User: The target is a PRC-barrel domain-containing protein from Bacillaceae.

Target sequence: MRTFSRVIGMLIYDMASGNKVGRVKDLCIEEPGRIKGLIIDGKGIFHRAKFLPFSYIHSFGDEGIMVGDHALTPITRKDGQVYYHHFHGIKGKSFITGEGDKLGLLDDVYFEEETGTIVGYEVTDGFFADLSEGKKIVKNPSDLIIGKDTVVVSVLS

Starting binder: PKLPTDEEFEQVRKDIEDALVDFKQLLKDLEESPKYKEEISKEFEELAKAFRRVMKKYVQPGESEERLEFYKEAWEEFKKLLKEYEEWKAKN

Structure prediction before any mutation:
Amino acid sequence: MRTFSRVIGMLIYDMASGNKVGRVKDLCIEEPGRIKGLIIDGKGIFHRAKFLPFSYIHSFGDEGIMVGDHALTPITRKDGQVYYHHFHGIKGKSFITGEGDKLGLLDDVYFEEETGTIVGYEVTDGFFADLSEGKKIVKNPSDLIIGKDTVVVSVLS
Amino acid sequence: PKLPTDEEFEQVRKDIEDALVDFKQLLKDLEESPKYKEEISKEFEELAKAFRRVMKKYVQPGESEERLEFYKEAWEEFKKLLKEYEEWKAKN
Repeated sequence: MRTFSRVIGMLIYDMASGNKVGRVKDLCIEEPGRIKGLIIDGKGIFHRAKFLPFSYIHSFGDEGIMVGDHALTPITRKDGQVYYHHFHGIKGKSFITGEGDKLGLLDDVYFEEETGTIVGYEVTDGFFADLSEGKKIVKNPSDLIIGKDTVVVSVLS
Repeated sequence: PKLPTDEEFEQVRKDIEDALVDFKQLLKDLEESPKYKEEISKEFEELAKAFRRVMKKYVQPGESEERLEFYKEAWEEFKKLLKEYEEWKAKN
């Protein structure tokens, strides 16, 4: 199990050649709570960031992320795509219940490496989290409604 | 100014081709994602500035006819994409 914050900045290597493919700049989420893929810092003279589908990832190792296929594509910028940082990303947004109760500010996201399944959203009470244990994990949300500054969390059983 | 080696040219050629694909994707995103049109428009314009700078750098006297033909074709495609962008911008 890993967190989004720990994946940011990791190096990516091609399994077949051992060559560096790039470095993780961001993550893209696919509803309902699965990683769609990674945003990779591009090399070359235009430095264009590219998209790596999650299905191309073989493993998350100590030295970096190993991929079996690295056919990178342009980033798409469609409504409804959720990034950790880009395009008013989810990091730092206020998580609230459908009844308006504040859960906290999003600090991190937990996921299962093997599947890309998001297992939890870590929220905090803000600046005082290190003075009190104001962190908690919102597990198994059935739906996320993502606004400009807020995320409404729904749990359907 | 030193001309690129064959290996360096091959990388430059790939980078230019990838940038042209990026322009096409940005134009598609402008039509499909009106919520983010200002951000996408800014990104298109920044890439266009970079593309002009790169073409000025690599289109030099003394290059082979084959390489110059590639740059000419890339420049013509860029101009078509830029025209599509300017038409979109005039309507929006």

Expert: Every structure and outcome here is computed, and none is measured.

User: What does I40L/E43I do? Binder Ile40 rests against target Arg77, and binder Glu43 forms salt bridges with target Arg48 and Arg77.

Expert: It is predicted to weaken binding. The binder shifts, its Leu40 meeting target Tyr83 and its Ile43 target Thr76. Losing the acid that pairs with both arginines is a likely cause.

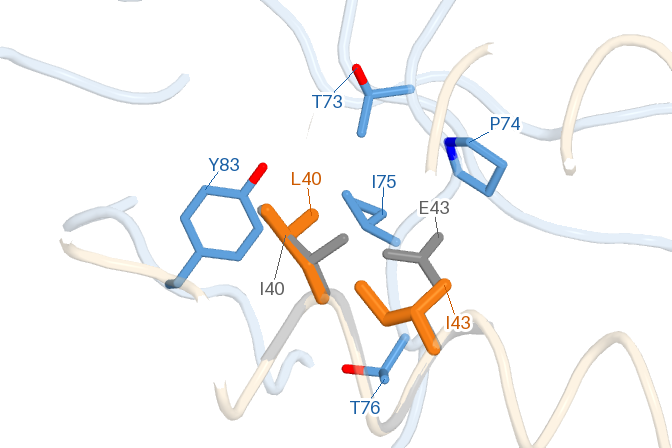
I40L/E43I near target Thr76 and Tyr83, with the old binder overlaid on the new pose, old side chains gray, new ones orange and target residues blue. These views use one predicted model apiece and draw its polar contacts as dashes; the description keeps to bonds found in a majority of the models.

User: And K35H/E43L? Besides that acid, it replaces binder Lys35, which touches target Asp79.

Expert: Predicted binding weakens sharply, and no reliable bound arrangement emerges. Leucine cannot balance the arginines' charge either, though the histidine may share the blame.

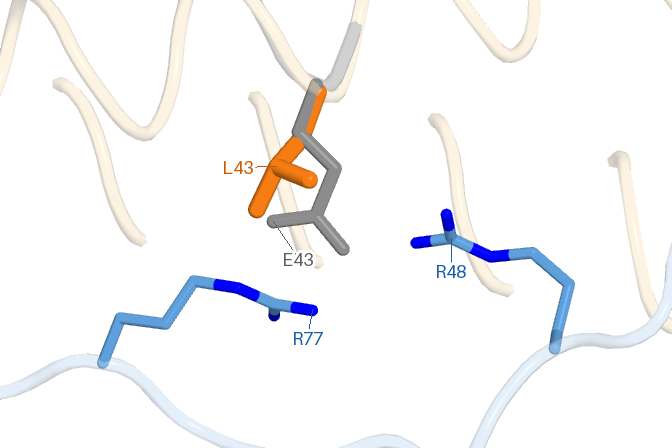
E43L beside target Arg48 and Arg77, overlaid on the earlier pose.

User: What about Q25K/D29E/S33A? Binder Gln25 touches target Pro74, while binder Asp29 and Ser33 hydrogen-bond to the backbone of target Arg77.

Expert: This mutant is expected to bind more weakly. Binder Lys25 keeps the proline contact, but Glu29 loses its predecessor's contact with target Thr76, and alanine lacks serine's hydrogen-bonding hydroxyl. Either loss could matter.

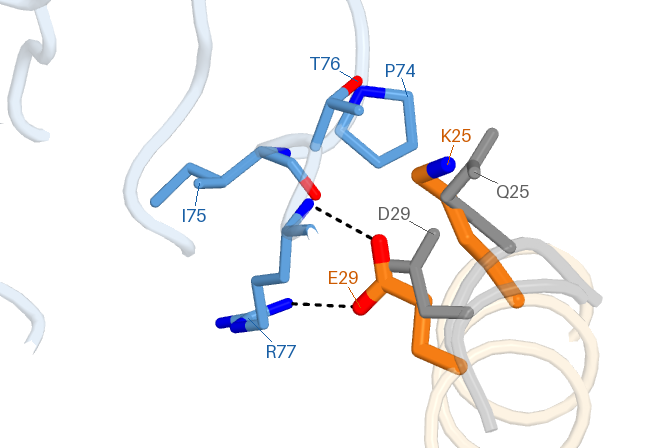
D29E and Q25K with target Pro74, Thr76 and Arg77.

User: How does P34S/E43D fare? Binder Pro34 only grazes target Asp79, and binder Glu43 bridges the two target arginines.

Expert: It is predicted to strengthen binding and becomes the best design so far. Binder Asp43 keeps both salt bridges, while binder Ser33, Ser34 and Lys35 gain hydrogen bonds to target Asp79. Replacing proline frees a backbone NH, which plausibly helps, but neither swap is tested alone.

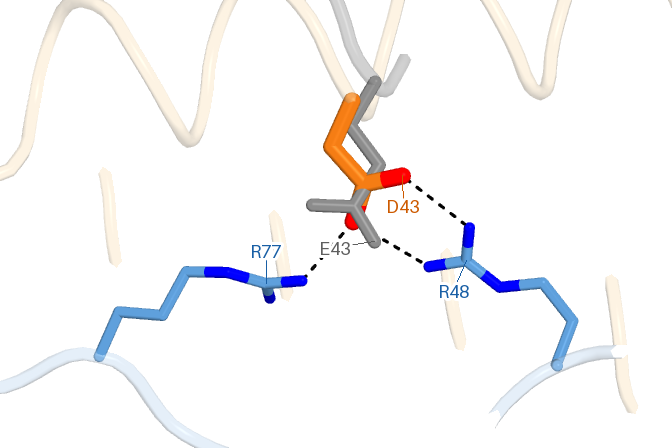
E43D with target Arg48 and Arg77.

User: From there, what about D15M/Q25E/L26V? Binder Asp15 hydrogen-bonds to the backbone of target Ile45, binder Gln25 touches target Pro74 and Thr76, and binder Leu26 brushes the arginines.

Expert: Modelled binding is far weaker, with no dependable placement on the target. Methionine's side chain cannot replace the aspartate's hydrogen bond, which may be part of the reason.

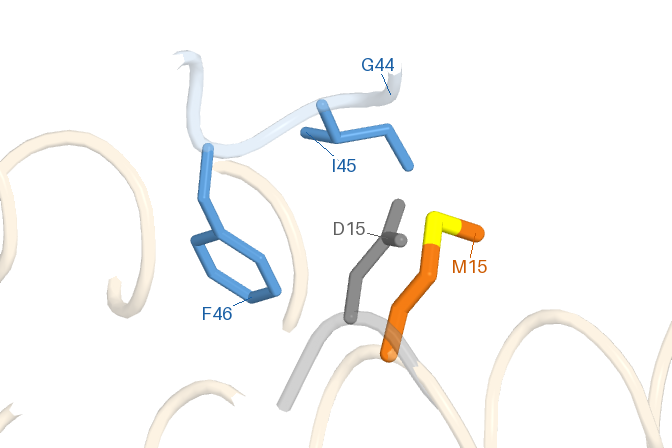
D15M beside target Gly44, Ile45 and Phe46.

User: And A19L/D43P/L47P? Binder Ala19 and Leu47 lie against target Phe46, and binder Asp43 pairs with the arginines.

Expert: The swaps are predicted to weaken binding greatly, leaving the complex uncertain. Two prolines probably disrupt the binder's second helix, besides removing the acid and a hydrophobic contact.

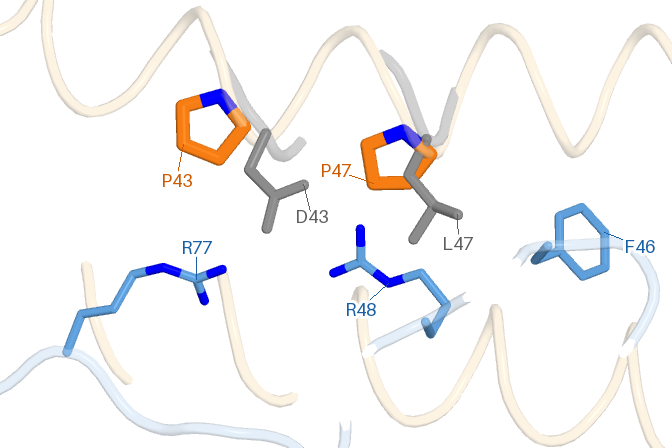
D43P and L47P near target Phe46, Arg48 and Arg77, overlaid on the earlier pose.

User: What happens with D15K/I40K? Binder Asp15 sits against target Gly44, Ile45 and Phe46, and binder Ile40 against target Arg77.

Expert: Binding is computed to be much weaker, with no trustworthy pose. One lysine likely forfeits the aspartate's hydrogen bond, and the other may repel the arginine.

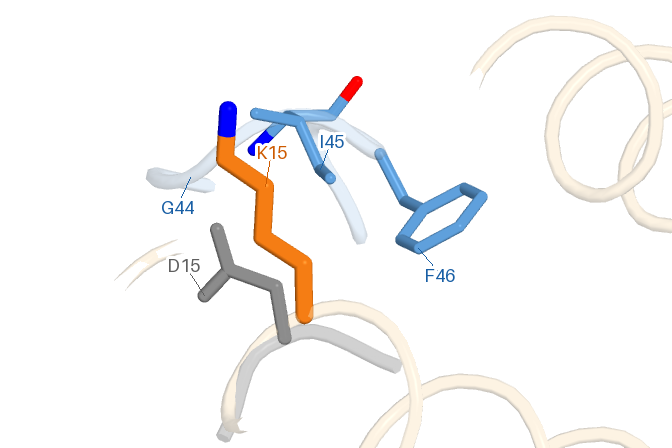
D15K near target Gly44, Ile45 and Phe46, overlaid on the earlier pose.

User: How about V12I/K35Q? Binder Val12 has no lasting target contact, while binder Lys35 touches target Asp79 and bonds to it through the backbone.

Expert: Predicted binding is essentially unchanged, so neither swap is kept. Binder Ile12 stays off the target, and binder Gln35 retains the backbone bond while adding a hydrogen bond to target Gly80. The lysine's charge appears dispensable.

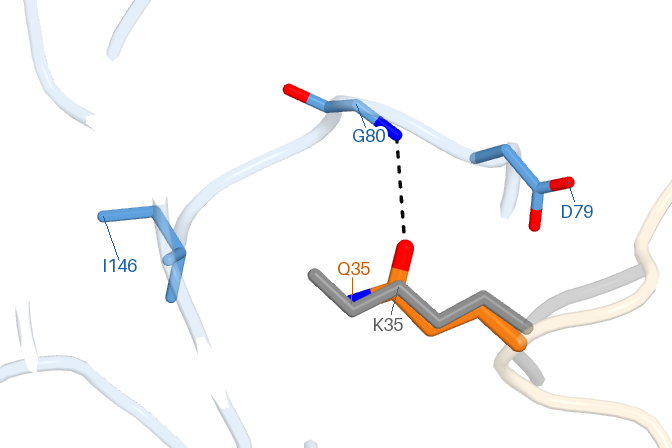
K35Q with target Asp79 and Gly80.

User: What does D18W do? Binder Asp18 hardly reaches target Lys50.

Expert: This single swap is predicted to strengthen binding and is carried forward. Binder Trp18 lies against target Lys50, Thr73 and Pro74. Its broad ring probably buries surface the aspartate leaves open, outweighing some contacts lost elsewhere.

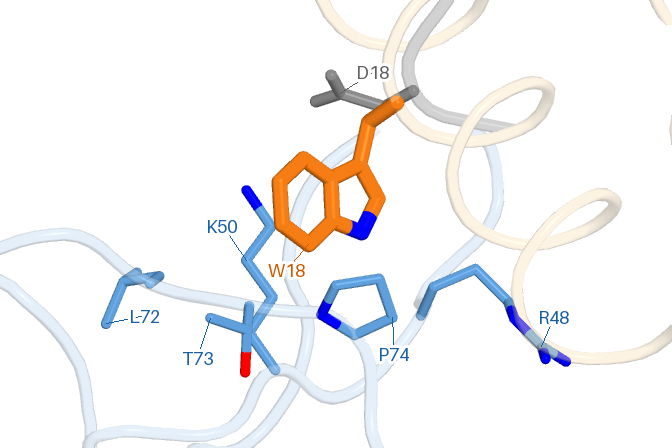
D18W with target Lys50, Thr73 and Pro74.

User: And D29E/Y36D/E39S? Binder Asp29 meets target Thr76 and Arg77, binder Tyr36 rests on target Arg77 and Lys78, and binder Glu39 skims target Phe87 and His88.

Expert: Expected binding weakens greatly. Binder Glu29 keeps its contacts and binder Ser39 hydrogen-bonds to target Arg77, but binder Asp36 scarcely reaches that arginine. Links to target Lys78 and Asp79 also disappear, perhaps because the tyrosine ring supports the binder's loop.

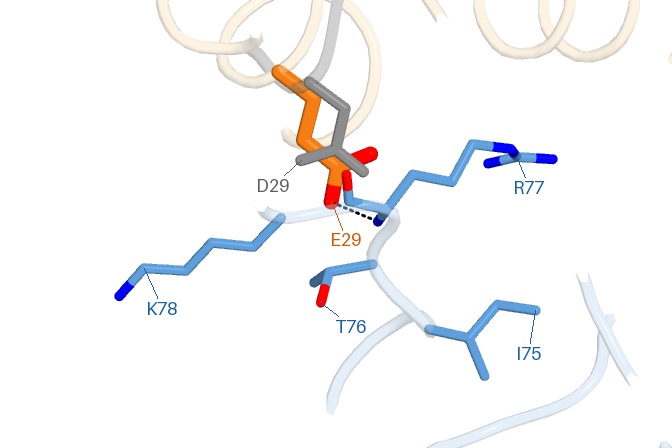
D29E beside target Thr76, Arg77 and Lys78.

User: What about W18Y/Y36V/Y58S? Binder Trp18 covers the patch around target Pro74, binder Tyr36 touches target Arg77 and Lys78, and binder Tyr58 grazes target Ile45.

Expert: Much weaker binding is predicted. Binder Tyr18 still covers the patch and hydrogen-bonds to target Thr73, whereas binder Val36 makes only glancing contact and Ser58 nothing steady. Losing the ring at binder position 36 is again a suspect.

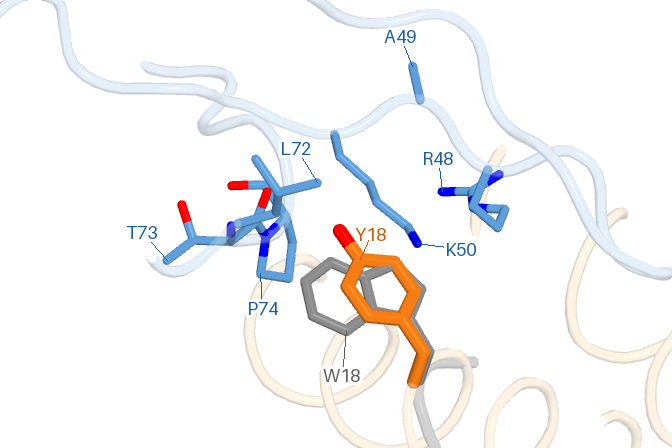
W18Y with target Arg48, Lys50, Thr73 and Pro74.

User: How does V21L/L26M/S41A fare? Binder Val21 touches target Pro74, binder Leu26 brushes the arginines, and binder Ser41 has no stable target contact.

Expert: Modelled binding strengthens, making this the best design so far. Binder Met26 settles against target Arg77, while binder Leu21 largely leaves the proline and Ala41 stays clear of the target. Methionine's flexible reach may explain the gain, though the swaps are not separated.

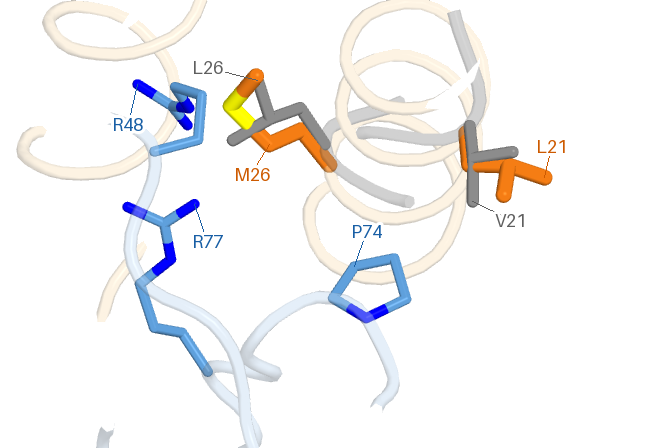
L26M and V21L with target Arg48, Pro74 and Arg77.

User: And A19E/Y36F? Binder Ala19 touches target Phe46. Binder Tyr36 now contacts target Arg77, Lys78 and Phe87 and hydrogen-bonds to the backbone of target Gln81.

Expert: The pair is predicted to weaken binding. Binder Phe36 keeps the packing but loses the hydrogen bond. Binder Glu19 gains a salt bridge to target Arg48, yet binder Leu47 and Ala50 lose touch with target Phe46, suggesting that glutamate crowds this hydrophobic site.

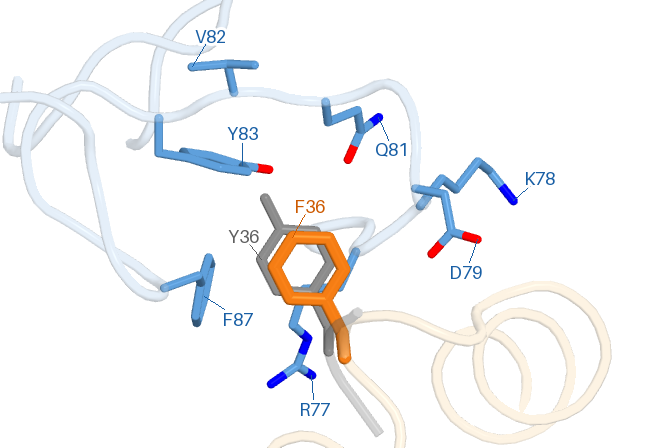
Y36F among target Arg77, Lys78, Gln81 and Phe87.

User: What does S34K do? Binder Ser34 bonds to target Asp79 through both backbone and side chain.

Expert: Computed binding stays about level, and serine is retained. Binder Lys34 preserves the backbone bond, so the backbone probably matters more here than the hydroxyl.

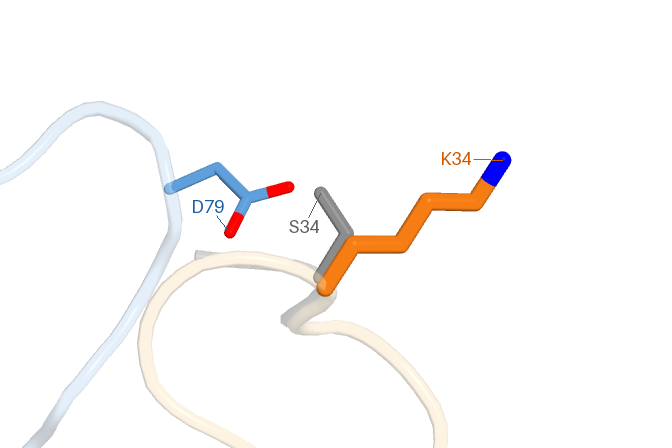
S34K beside target Asp79.

User: How about S33I/K35F/D43S? Binder Ser33 and Lys35 hydrogen-bond to target Asp79, and binder Asp43 bridges target Arg48 and Arg77.

Expert: This mutant is expected to bind far more weakly. The binder loop loses hydrogen bonds to target Asp79, although its Phe35 touches that residue. Binder Ser43 offers only a hydrogen bond to target Arg48 in place of the salt bridges. Both losses plausibly contribute.

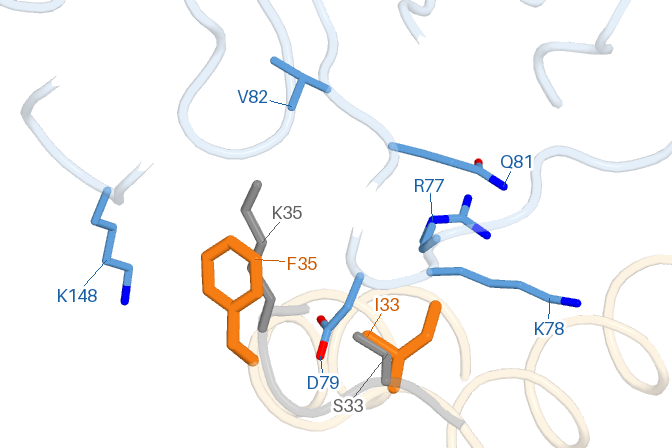
K35F and S33I near target Arg77, Lys78 and Asp79.

User: And A19W/L47D? Binder Ala19 and Leu47 both touch target Phe46, and the leucine also meets target Arg48.

Expert: Predicted binding weakens sharply, with no convincing docked structure. Tryptophan may overfill the space for the target's ring, while aspartate would put charge against it.

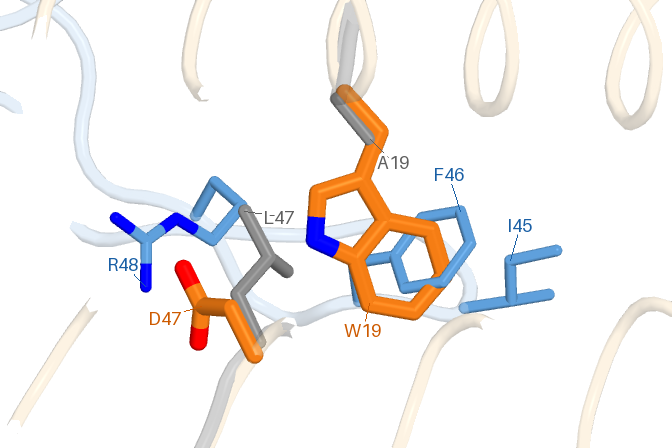
A19W/L47D near target Ile45, Phe46 and Arg48, overlaid on the earlier pose.

User: Which design comes out best?

Expert: The one carrying D18W/V21L/L26M/P34S/S41A/E43D, which is predicted to bind far more strongly than the start, with a confidently modelled interface.

Final binder: PKLPTDEEFEQVRKDIEWALLDFKQMLKDLEESSKYKEEIAKDFEELAKAFRRVMKKYVQPGESEERLEFYKEAWEEFKKLLKEYEEWKAKN

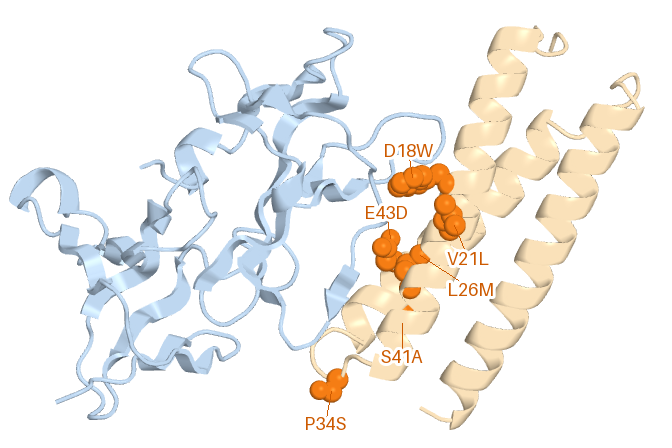
The final complex, with the target pale blue, the binder pale orange and side chains that differ from the start as orange spheres.

User: What does this target want from a binder?

Expert: The predictions favor a hydrophobic cradle for target Phe46, built from binder Ile16, Ala19, Leu47, Ala50, Phe51 and Val54, with binder Asp15 bonding to the adjacent target backbone. They favor an acid at binder position 43 for target Arg48 and Arg77, with binder Met26 and Ile40 against the latter and binder Asp29 holding its backbone.

A large aromatic at binder position 18 suits the patch around target Pro74, and tryptophan there is the only gain traced to a single swap. The binder loop does best with Tyr36 supplying both ring and hydroxyl, and with positions 33 to 35 hydrogen-bonding to target Asp79.

Judging from combined swaps, the predictions argue against losing the acids at binder positions 15 and 43, enlarging 19, shrinking 36, putting charge at 40 or 47, and placing proline within the second helix.